Student: The target is the carbon storage regulator from Zooshikella, and the binder is a 94-residue minibinder.
Target sequence: MLILGRQVGQSLRVGDFRLILRGRNPKDAEITLVYGHRVRIMTVAYTLAFKLGKSITITPYSHRGNEFINERAMNQVNFHIRAPRDVPVIRDEVEAVRSQQST
Starting binder, our first template: MSFREVLKKIANVLYNMLDSDSEEEYESLKSELRELVEELISRFGGSYGRIVRRVKRRAREVLRASYEDFLYHSSGASENIQNLIEYLEDVLSQ

Modelled complex:
Amino acid sequence: MLILGRQVGQSLRVGDFRLILRGRNPKDAEITLVYGHRVRIMTVAYTLAFKLGKSITITPYSHRGNEFINERAMNQVNFHIRAPRDVPVIRDEVEAVRSQQST
Amino acid sequence: MSFREVLKKIANVLYNMLDSDSEEEYESLKSELRELVEELISRFGGSYGRIVRRVKRRAREVLRASYEDFLYHSSGASENIQNLIEYLEDVLSQ
Repeated sequence: MLILGRQVGQSLRVGDFRLILRGRNPKDAEITLVYGHRVRIMTVAYTLAFKLGKSITITPYSHRGNEFINERAMNQVNFHIRAPRDVPVIRDEVEAVRSQQST
Repeated sequence: MSFREVLKKIANVLYNMLDSDSEEEYESLKSELRELVEELISRFGGSYGRIVRRVKRRAREVLRASYEDFLYHSSGASENIQNLIEYLEDVLSQ
């Protein structure tokens, strides 16, 4: 299992999916999923796993402690990524998904 | 700094490590982690010996991992970072 922190505005790639962290709220995170030319905007609750395709499971986590929260932790979501060994997990720089929208 | 403040600083470094975007940043954070753990051992190894020994042992596992290890999910490097974070959160919640 790989655990990767992302700041709001950053993204990661897991297999053929790209996940962009758009925002974080107290109980959930807002993400954009990109797969090929398809784009989906969704809200994912912390501690609840969601699947990407058949073999990828991601669970979002936020910090638990209030007393040691720094600026970085306040804007960070830690993604617990369970995927087969042959599925690459790669950090991407934040790139605008210009004009691409999904309804 | 108090015992709790040192633990909080360690936890914050570990959070930053999970978000590292370069080898330079990752190695700089490892250096900071090493310094904080050495301070923890030196100042609190007697008073809080059990906690300090646990942090020392787990931090050694974290410090052993290269940035290359951290990037590959089969290494366990990122899990070691998260496990130490969770331990520290539990200690700090007491």
Every structure and effect discussed here is computed: the effects come from how a structure prediction model rates the interface, and no experiment has confirmed them. The first trial makes two mutations in the binder's helix 5, Ser78 to Glu and Leu92 to Tyr. How does the pair fare?

Tutor: Together they are computed to be strongly unfavorable, so the template stays as it is. In the template, the Ser78 side chain hydrogen-bonds to the backbone of the target's Ile3 and rests against that residue, while Leu92 covers the target's Phe68. With both mutations, the model no longer places either residue with confidence, so there are no new contacts to interpret. A large, charged Glu is probably a poor replacement for a small Ser beside Ile3, but the trial cannot divide the blame between the two positions.

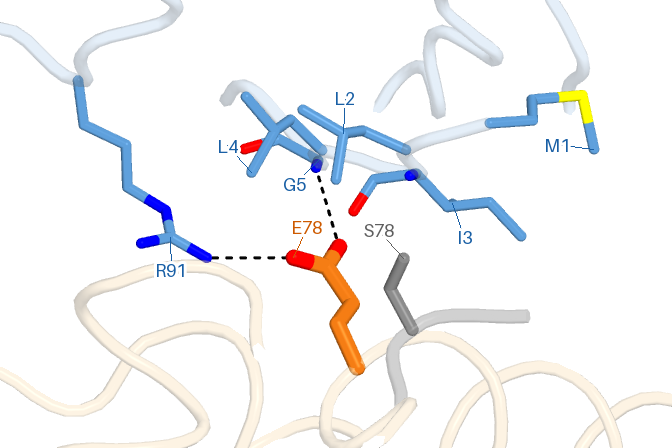
Ser78 to Glu, with the old side chain in gray, the new one in orange, and target residues Met1, Leu2, Ile3, Leu4, Gly5 and Arg91 in blue. Each close-up shows one of several predicted models, with close polar atoms joined by dashes; the description keeps to bonds found in a majority of the models.

Student: Next is Asn12 to Ile, in the middle of helix 1. What does that do?

Tutor: It is computed to be neutral, and the template keeps Asn12. The Asn side chain hydrogen-bonds to the backbone of the target's Phe68 and lies against Asn70. Ile gives up that hydrogen bond but touches both Phe68 and Asn70. Binder residues Tyr15, Leu18 and His73 also pick up hydrogen bonds to the target. A plausible reading is that greasy contact with Phe68 makes up for the lost polar one.

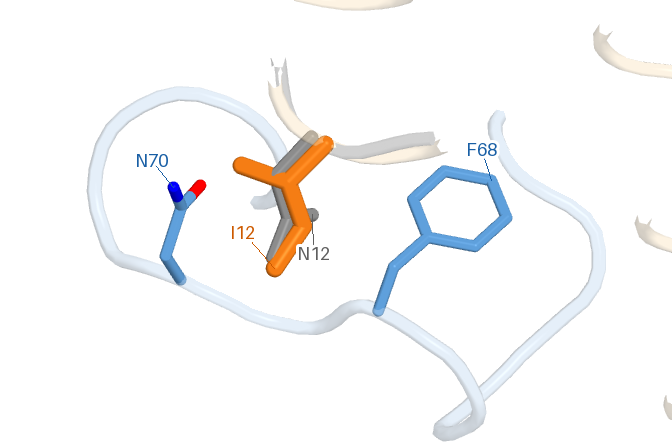
Asn12 to Ile, with target residues Phe68 and Asn70.

Student: Arg4 to Lys, near the start of helix 1?

Tutor: This one is also computed to be neutral, so Arg4 stays. Neither side chain holds a steady contact with the target, and the positive charge is the same in both. The one change is at a distance, where the binder's Tyr67 gains a hydrogen bond to the target's Arg91. That gain does not come with a better prediction.

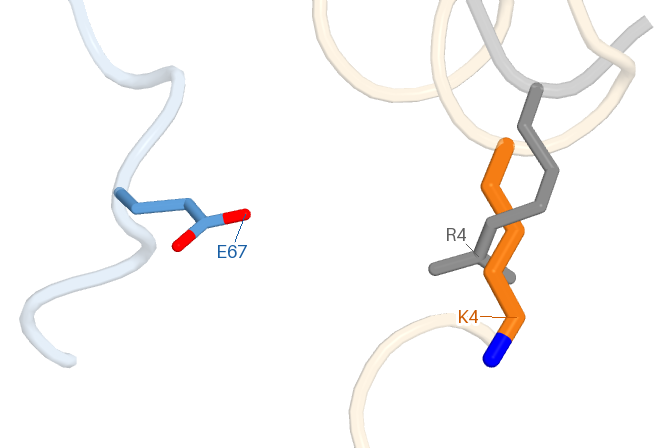
Arg4 to Lys, with target residue Glu67.

Student: The following trial pairs Asn16 to Phe, in helix 1, with Gln82 to His, in helix 5. Where does that land?

Tutor: The pair is computed to be strongly favorable, and both mutations enter the template. Asn16 touches only the target's Arg72. Phe16 reaches Arg72 and Ala73, and its own backbone hydrogen-bonds to Arg72. Gln82 lies against Ile3 and His80 on the target's strands. His82 keeps both neighbors, adds Tyr61, and hydrogen-bonds to His80. The binder's Tyr15 also gains side-chain hydrogen bonds to the backbone of His63 and Gln76. Aromatic rings may suit these surfaces, but the trial does not show how much each mutation contributes.

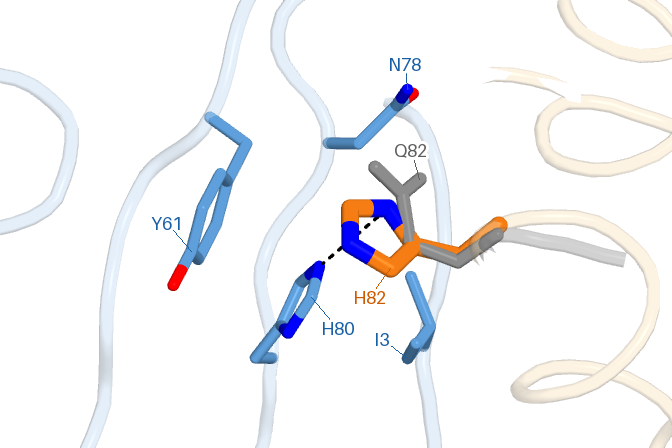
Gln82 to His, with target residues Ile3, Tyr61, Asn78 and His80.

Student: Now the template has Phe16 and His82. What about Glu89 to Lys, in helix 5?

Tutor: On its own, this mutation is computed to be strongly unfavorable, and Glu89 is retained. Glu89 forms a salt bridge with the target's Arg64, hydrogen-bonds to that residue's backbone, and also touches Phe68. Lys89 keeps only a faint contact with Phe68. The likely reason is charge: Lys is positive, like Arg64, so attraction gives way to repulsion.

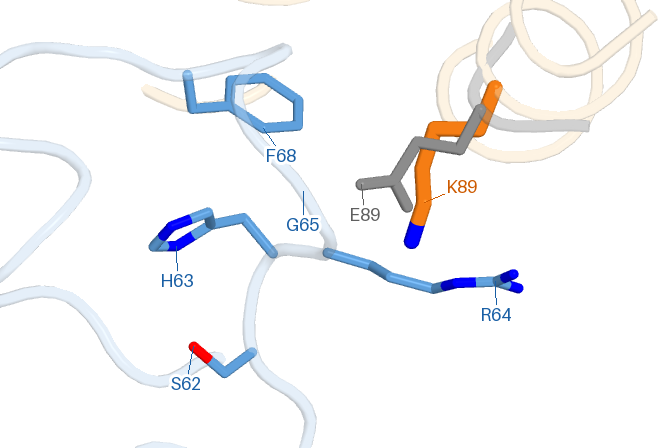
Glu89 to Lys, with target residues Ser62, His63, Arg64, Gly65 and Phe68.

Student: Phe16 to Glu puts a charge where the template has just gained a ring. Does that matter?

Tutor: Overall it is computed to be neutral, and Phe16 remains. Glu16 still lies along the target's Arg72 but loses Ala73 and the backbone hydrogen bond to Arg72. Around it, the binder's Asn12 moves from Phe68 to Asn70, and Tyr15 loses its hydrogen bond to the backbone of Gln76. Glu's negative charge beside the positive Arg72 may offset what the ring provided.

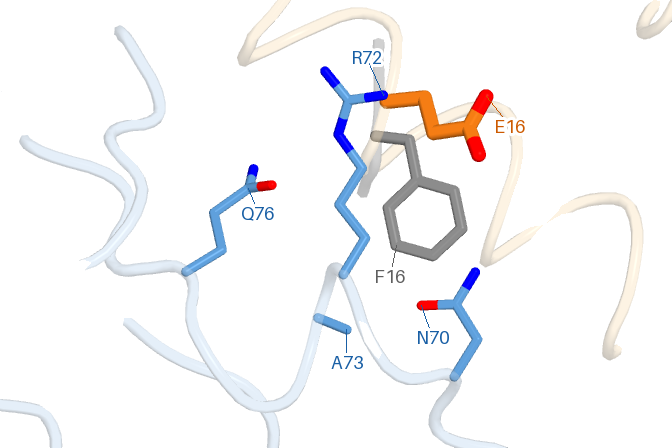
Phe16 to Glu, with target residues Asn70, Arg72, Ala73 and Gln76.

Student: Leu71 to Val, in helix 4, trims a side chain only slightly. What is the result?

Tutor: The trim is computed to be unfavorable, so Leu71 stays. Leu71 makes only light contact with the target's Leu2, Leu4 and Arg91, and Val71 keeps just the touch on Leu2. The neighboring Phe70 of the binder also loses its contact with Leu4. The smaller side chain probably leaves this greasy patch less well covered.

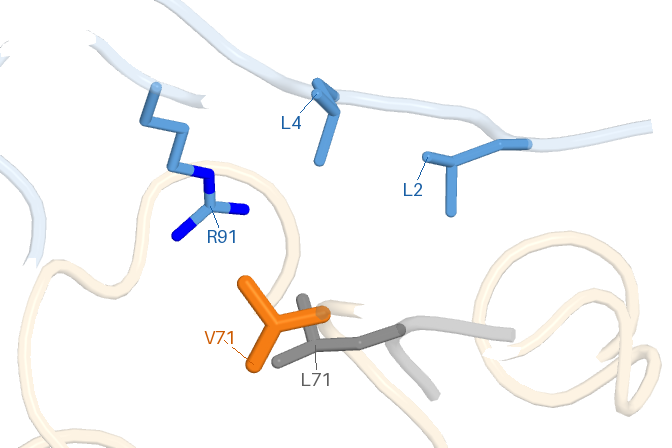
Leu71 to Val, with target residues Leu2, Leu4 and Arg91.

Student: Then come two mutations to Leu: Phe16 to Leu in helix 1, and Ser20 to Leu in the loop that follows it.

Tutor: As a pair they are computed to be strongly unfavorable, and neither is kept. Leu16 still touches the target's Arg72 but loses Ala73 and the backbone hydrogen bond. At position 20, the hydrogen bond to Arg91 comes from the binder's backbone, and it survives the change. Lys8 even gains a salt bridge with the target's Glu67, while Phe70 loses Leu4. These contacts do not account for so large a drop, and the two mutations cannot be separated.

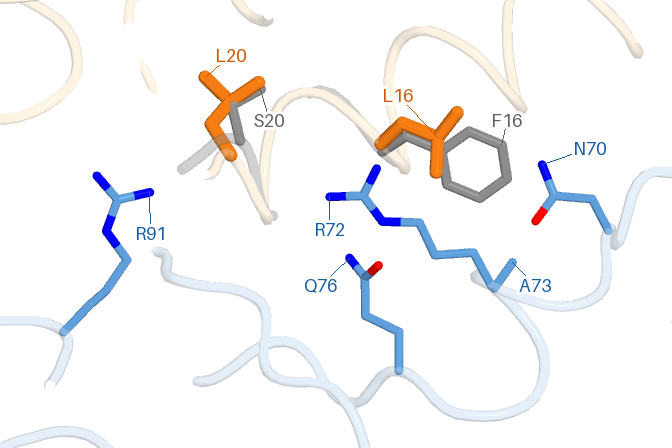
Phe16 to Leu and Ser20 to Leu, with target residues Asn70, Arg72, Ala73, Gln76 and Arg91.

Student: Asp19 to Tyr, near the end of helix 1, is tried together with Leu71 to Val. How do they do?

Tutor: This combination is computed to be strongly unfavorable, and the template is unchanged. Asp19 forms salt bridges with the target's Arg6 and Arg72, hydrogen-bonds to Gln7, and sits against Gly5 and Gln76. With the mutations, the model cannot settle on a placement for either residue. Val71 alone costs less than this, so Tyr19 probably adds harm of its own, plausibly because it lacks the negative charge that pairs with two arginines.

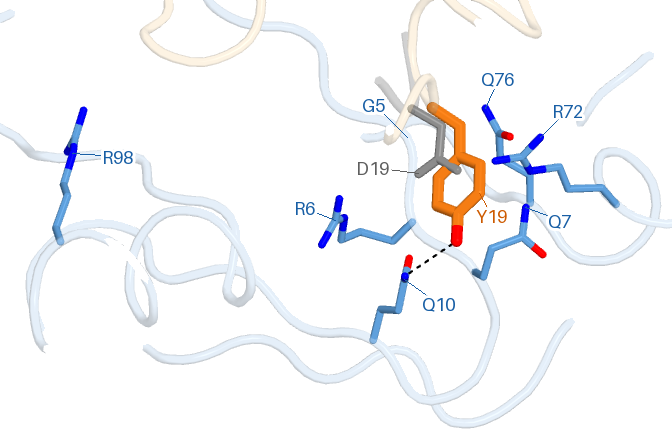
Asp19 to Tyr, with target residues Gly5, Arg6, Gln7, Gln10, Arg72, Gln76 and Arg98.

Student: What happens when two helix 5 residues shrink at once, Glu89 to Ser and Leu92 to Ala?

Tutor: That is computed to be strongly unfavorable, so both originals stay. Ser89 still touches the target's Arg64 but has lost the salt bridge, the hydrogen bond to its backbone, and the contact with Phe68. Leu92, which lies against Glu67 in this template, becomes an Ala that touches Phe68 instead. His82 also loses its hydrogen bond to His80. The missing charge at position 89 is a likely contributor, though the share due to Ala92 is unknown.

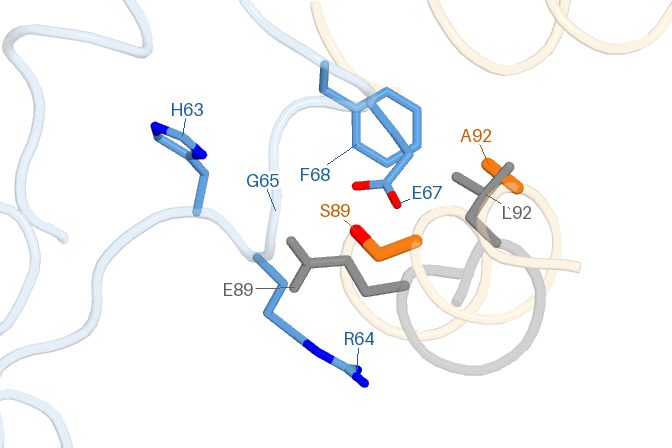
Glu89 to Ser and Leu92 to Ala, with target residues His63, Arg64, Gly65, Glu67 and Phe68.

Student: Back to position 12, this time with Asn12 to Asp. The size is nearly the same, but there is a new charge.

Tutor: The mutation is computed to be unfavorable, and Asn12 stays. In the current template Asn12 rests on the target's Phe68. Asp12 leaves it and makes only slight contact with His63. Elsewhere, the binder's Lys8 lets go of Glu67 and His73 lets go of Arg85. A negative charge is probably a poor match for the greasy ring of Phe68.

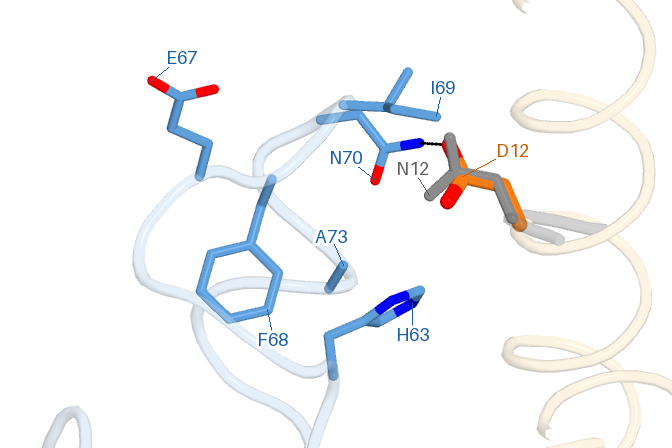
Asn12 to Asp, with target residues His63, Glu67, Phe68, Ile69, Asn70 and Ala73.

Student: And Phe16 to Tyr, which keeps the ring and adds a hydroxyl?

Tutor: It is computed to be unfavorable, so Phe16 holds its place. Tyr16 gains a hydrogen bond to the target's Asn70 and keeps both its contact with Arg72 and the backbone hydrogen bond there. It loses Ala73, but so does Glu16, which breaks even. The contacts therefore leave this result unexplained.

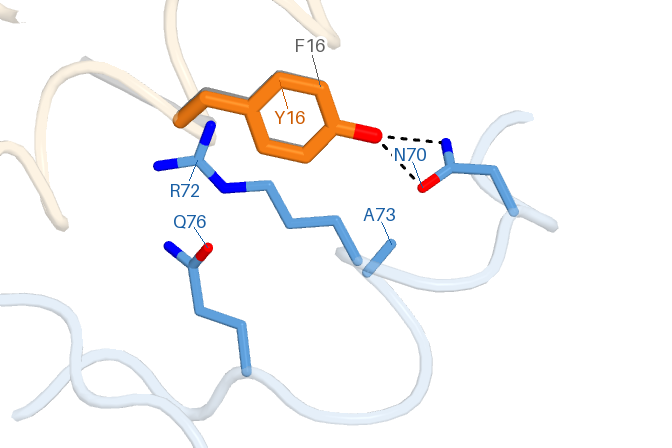
Phe16 to Tyr, with target residues Asn70, Arg72, Ala73 and Gln76.

Student: The next pair lies at the edge of the interface: Asp69 to Glu in helix 4, and Ser74 to Gly in the loop after it.

Tutor: Together they are computed to be favorable, and both join the template. Yet neither Asp69 nor Glu69 has a steady contact with the target, and residue 74 only grazes the target's Arg85 before and after. The contacts do not explain the gain, and nothing shows which mutation matters.

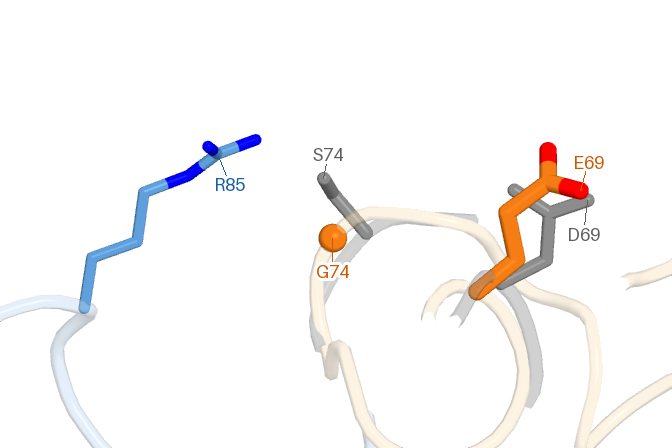
Ser74 to Gly and Asp69 to Glu, with target residue Arg85.

Student: With Glu69 and Gly74 in place, the trial is Tyr67 to Leu, in helix 4, plus Glu89 to Asp, in helix 5.

Tutor: The two are computed to be strongly unfavorable, and both are dropped. Tyr67 hydrogen-bonds to the target's Arg91, and Leu67 has no steady contact at all. Asp89 keeps the salt bridge with Arg64 but loses the hydrogen bond to that residue's backbone and the contact with Phe68. Asp has the right charge on a shorter side chain, which may explain the reduced reach. How much each mutation costs remains open.

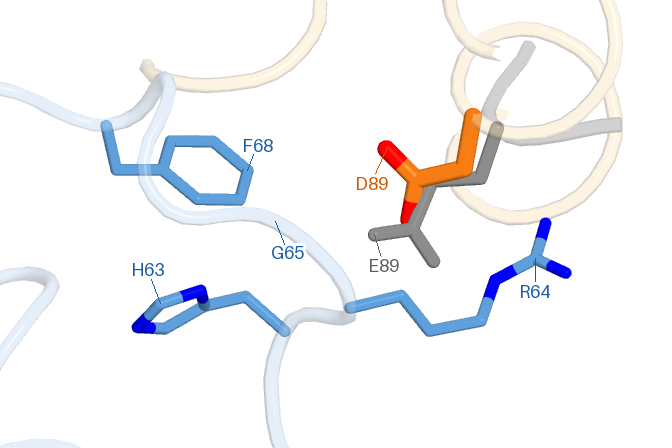
Glu89 to Asp, with target residues His63, Arg64, Gly65 and Phe68.

Student: His73 to Arg, in the loop between helices 4 and 5, places a positive charge near the target's Arg85. What is the verdict?

Tutor: It is computed to be favorable, and Arg73 enters the template. His73 touches Leu2 and Arg85, and its backbone hydrogen-bonds to the backbone of Met1. Arg73 loses the Met1 bond but keeps both neighbors. Its side chain hydrogen-bonds to the backbone of Pro84, Arg85 and Val87, and its own backbone bonds to Arg85. Arg's long, polar side chain, rich in hydrogen-bonding groups, probably suits this loop well enough to outweigh the like charge.

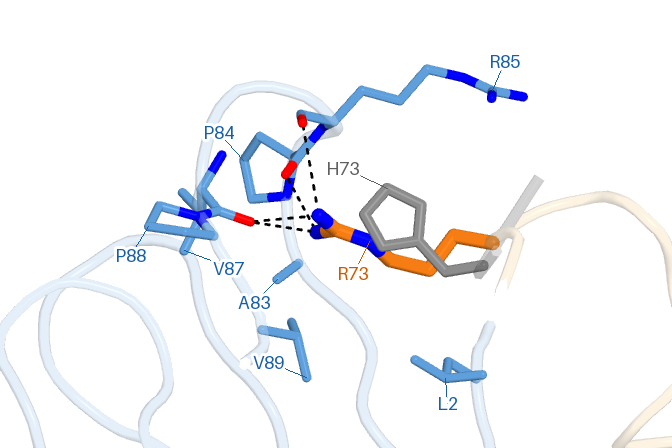
His73 to Arg, with target residues Leu2, Ala83, Pro84, Arg85, Val87, Pro88 and Val89.

Student: Now Glu79 to Arg and Glu89 to Met, both in helix 5.

Tutor: The double mutation is computed to be unfavorable, and the template keeps both Glu residues. Arg79 still touches the target's Met1, as Glu79 does, but now lies close to Arg82, which has the same charge. Met89 stays against Arg64 and Phe68 while losing His63, the salt bridge and the hydrogen bond to the backbone of Arg64. Losing favorable charge pairing is a reasonable explanation, though the two effects cannot be separated.

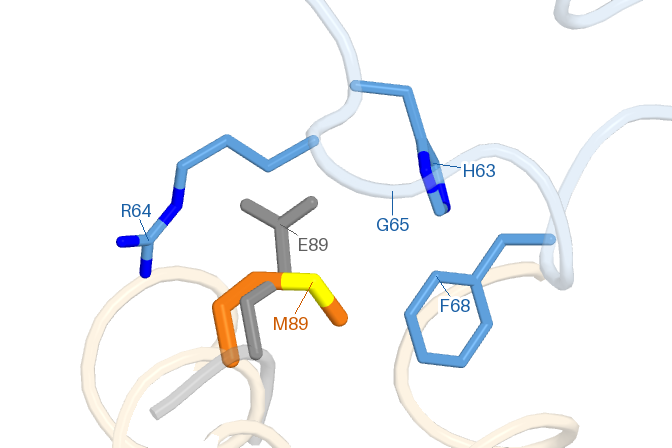
Glu89 to Met, with target residues His63, Arg64, Gly65 and Phe68.

Student: So which design is the overall best?

Tutor: It is the template that carries Phe16, Glu69, Arg73, Gly74 and His82. Relative to the starting binder, it is computed to be strongly favorable.
Final binder: MSFREVLKKIANVLYFMLDSDSEEEYESLKSELRELVEELISRFGGSYGRIVRRVKRRAREVLRASYEEFLYRGSGASENIHNLIEYLEDVLSQ

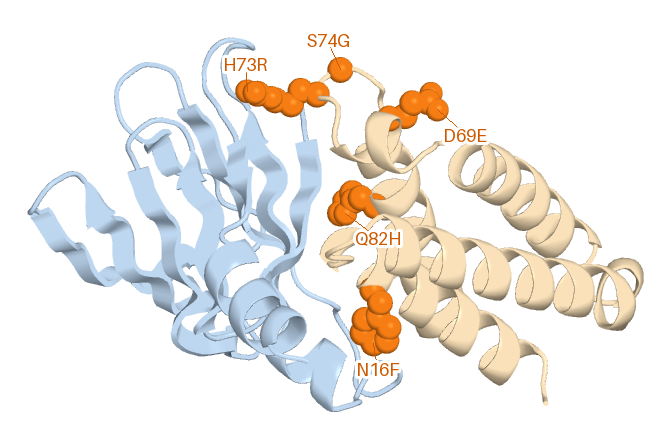
The whole final complex, with the target in pale blue, the binder in pale orange, and side chains that differ from the start as orange spheres.

Student: What does this target want from a binder?

Tutor: The predictions favor negative charge facing its arginines. Glu89 is the clearest case: it pairs with Arg64, and Lys alone there is strongly unfavorable. Ser, Asp and Met also lose ground, though always alongside a second mutation. Asp19, facing Arg72, looks similar, with the same caution.

Around the target's Phe68, position 12 accepts Asn or Ile but not a charged Asp. Leu92 also lies there, and both trials that replace it do badly, each with a partner mutation. At position 71, Leu is favored over the smaller Val.

Position 16, by Arg72, takes Phe or Glu about equally well, while Tyr is worse and Leu fails in a pair. His82 suits the strand surface of Ile3, Tyr61 and His80, but it was never tested apart from Phe16. Near Pro84, Arg85 and Val87, a long side chain that can hydrogen-bond to the backbone is favored, as Arg73 shows on its own.

What to avoid, then, is positive charge facing Arg64, negative charge against Phe68, and trimming greasy side chains that cover the target. The gain from Glu69 and Gly74 is a reminder that visible contacts do not explain every prediction.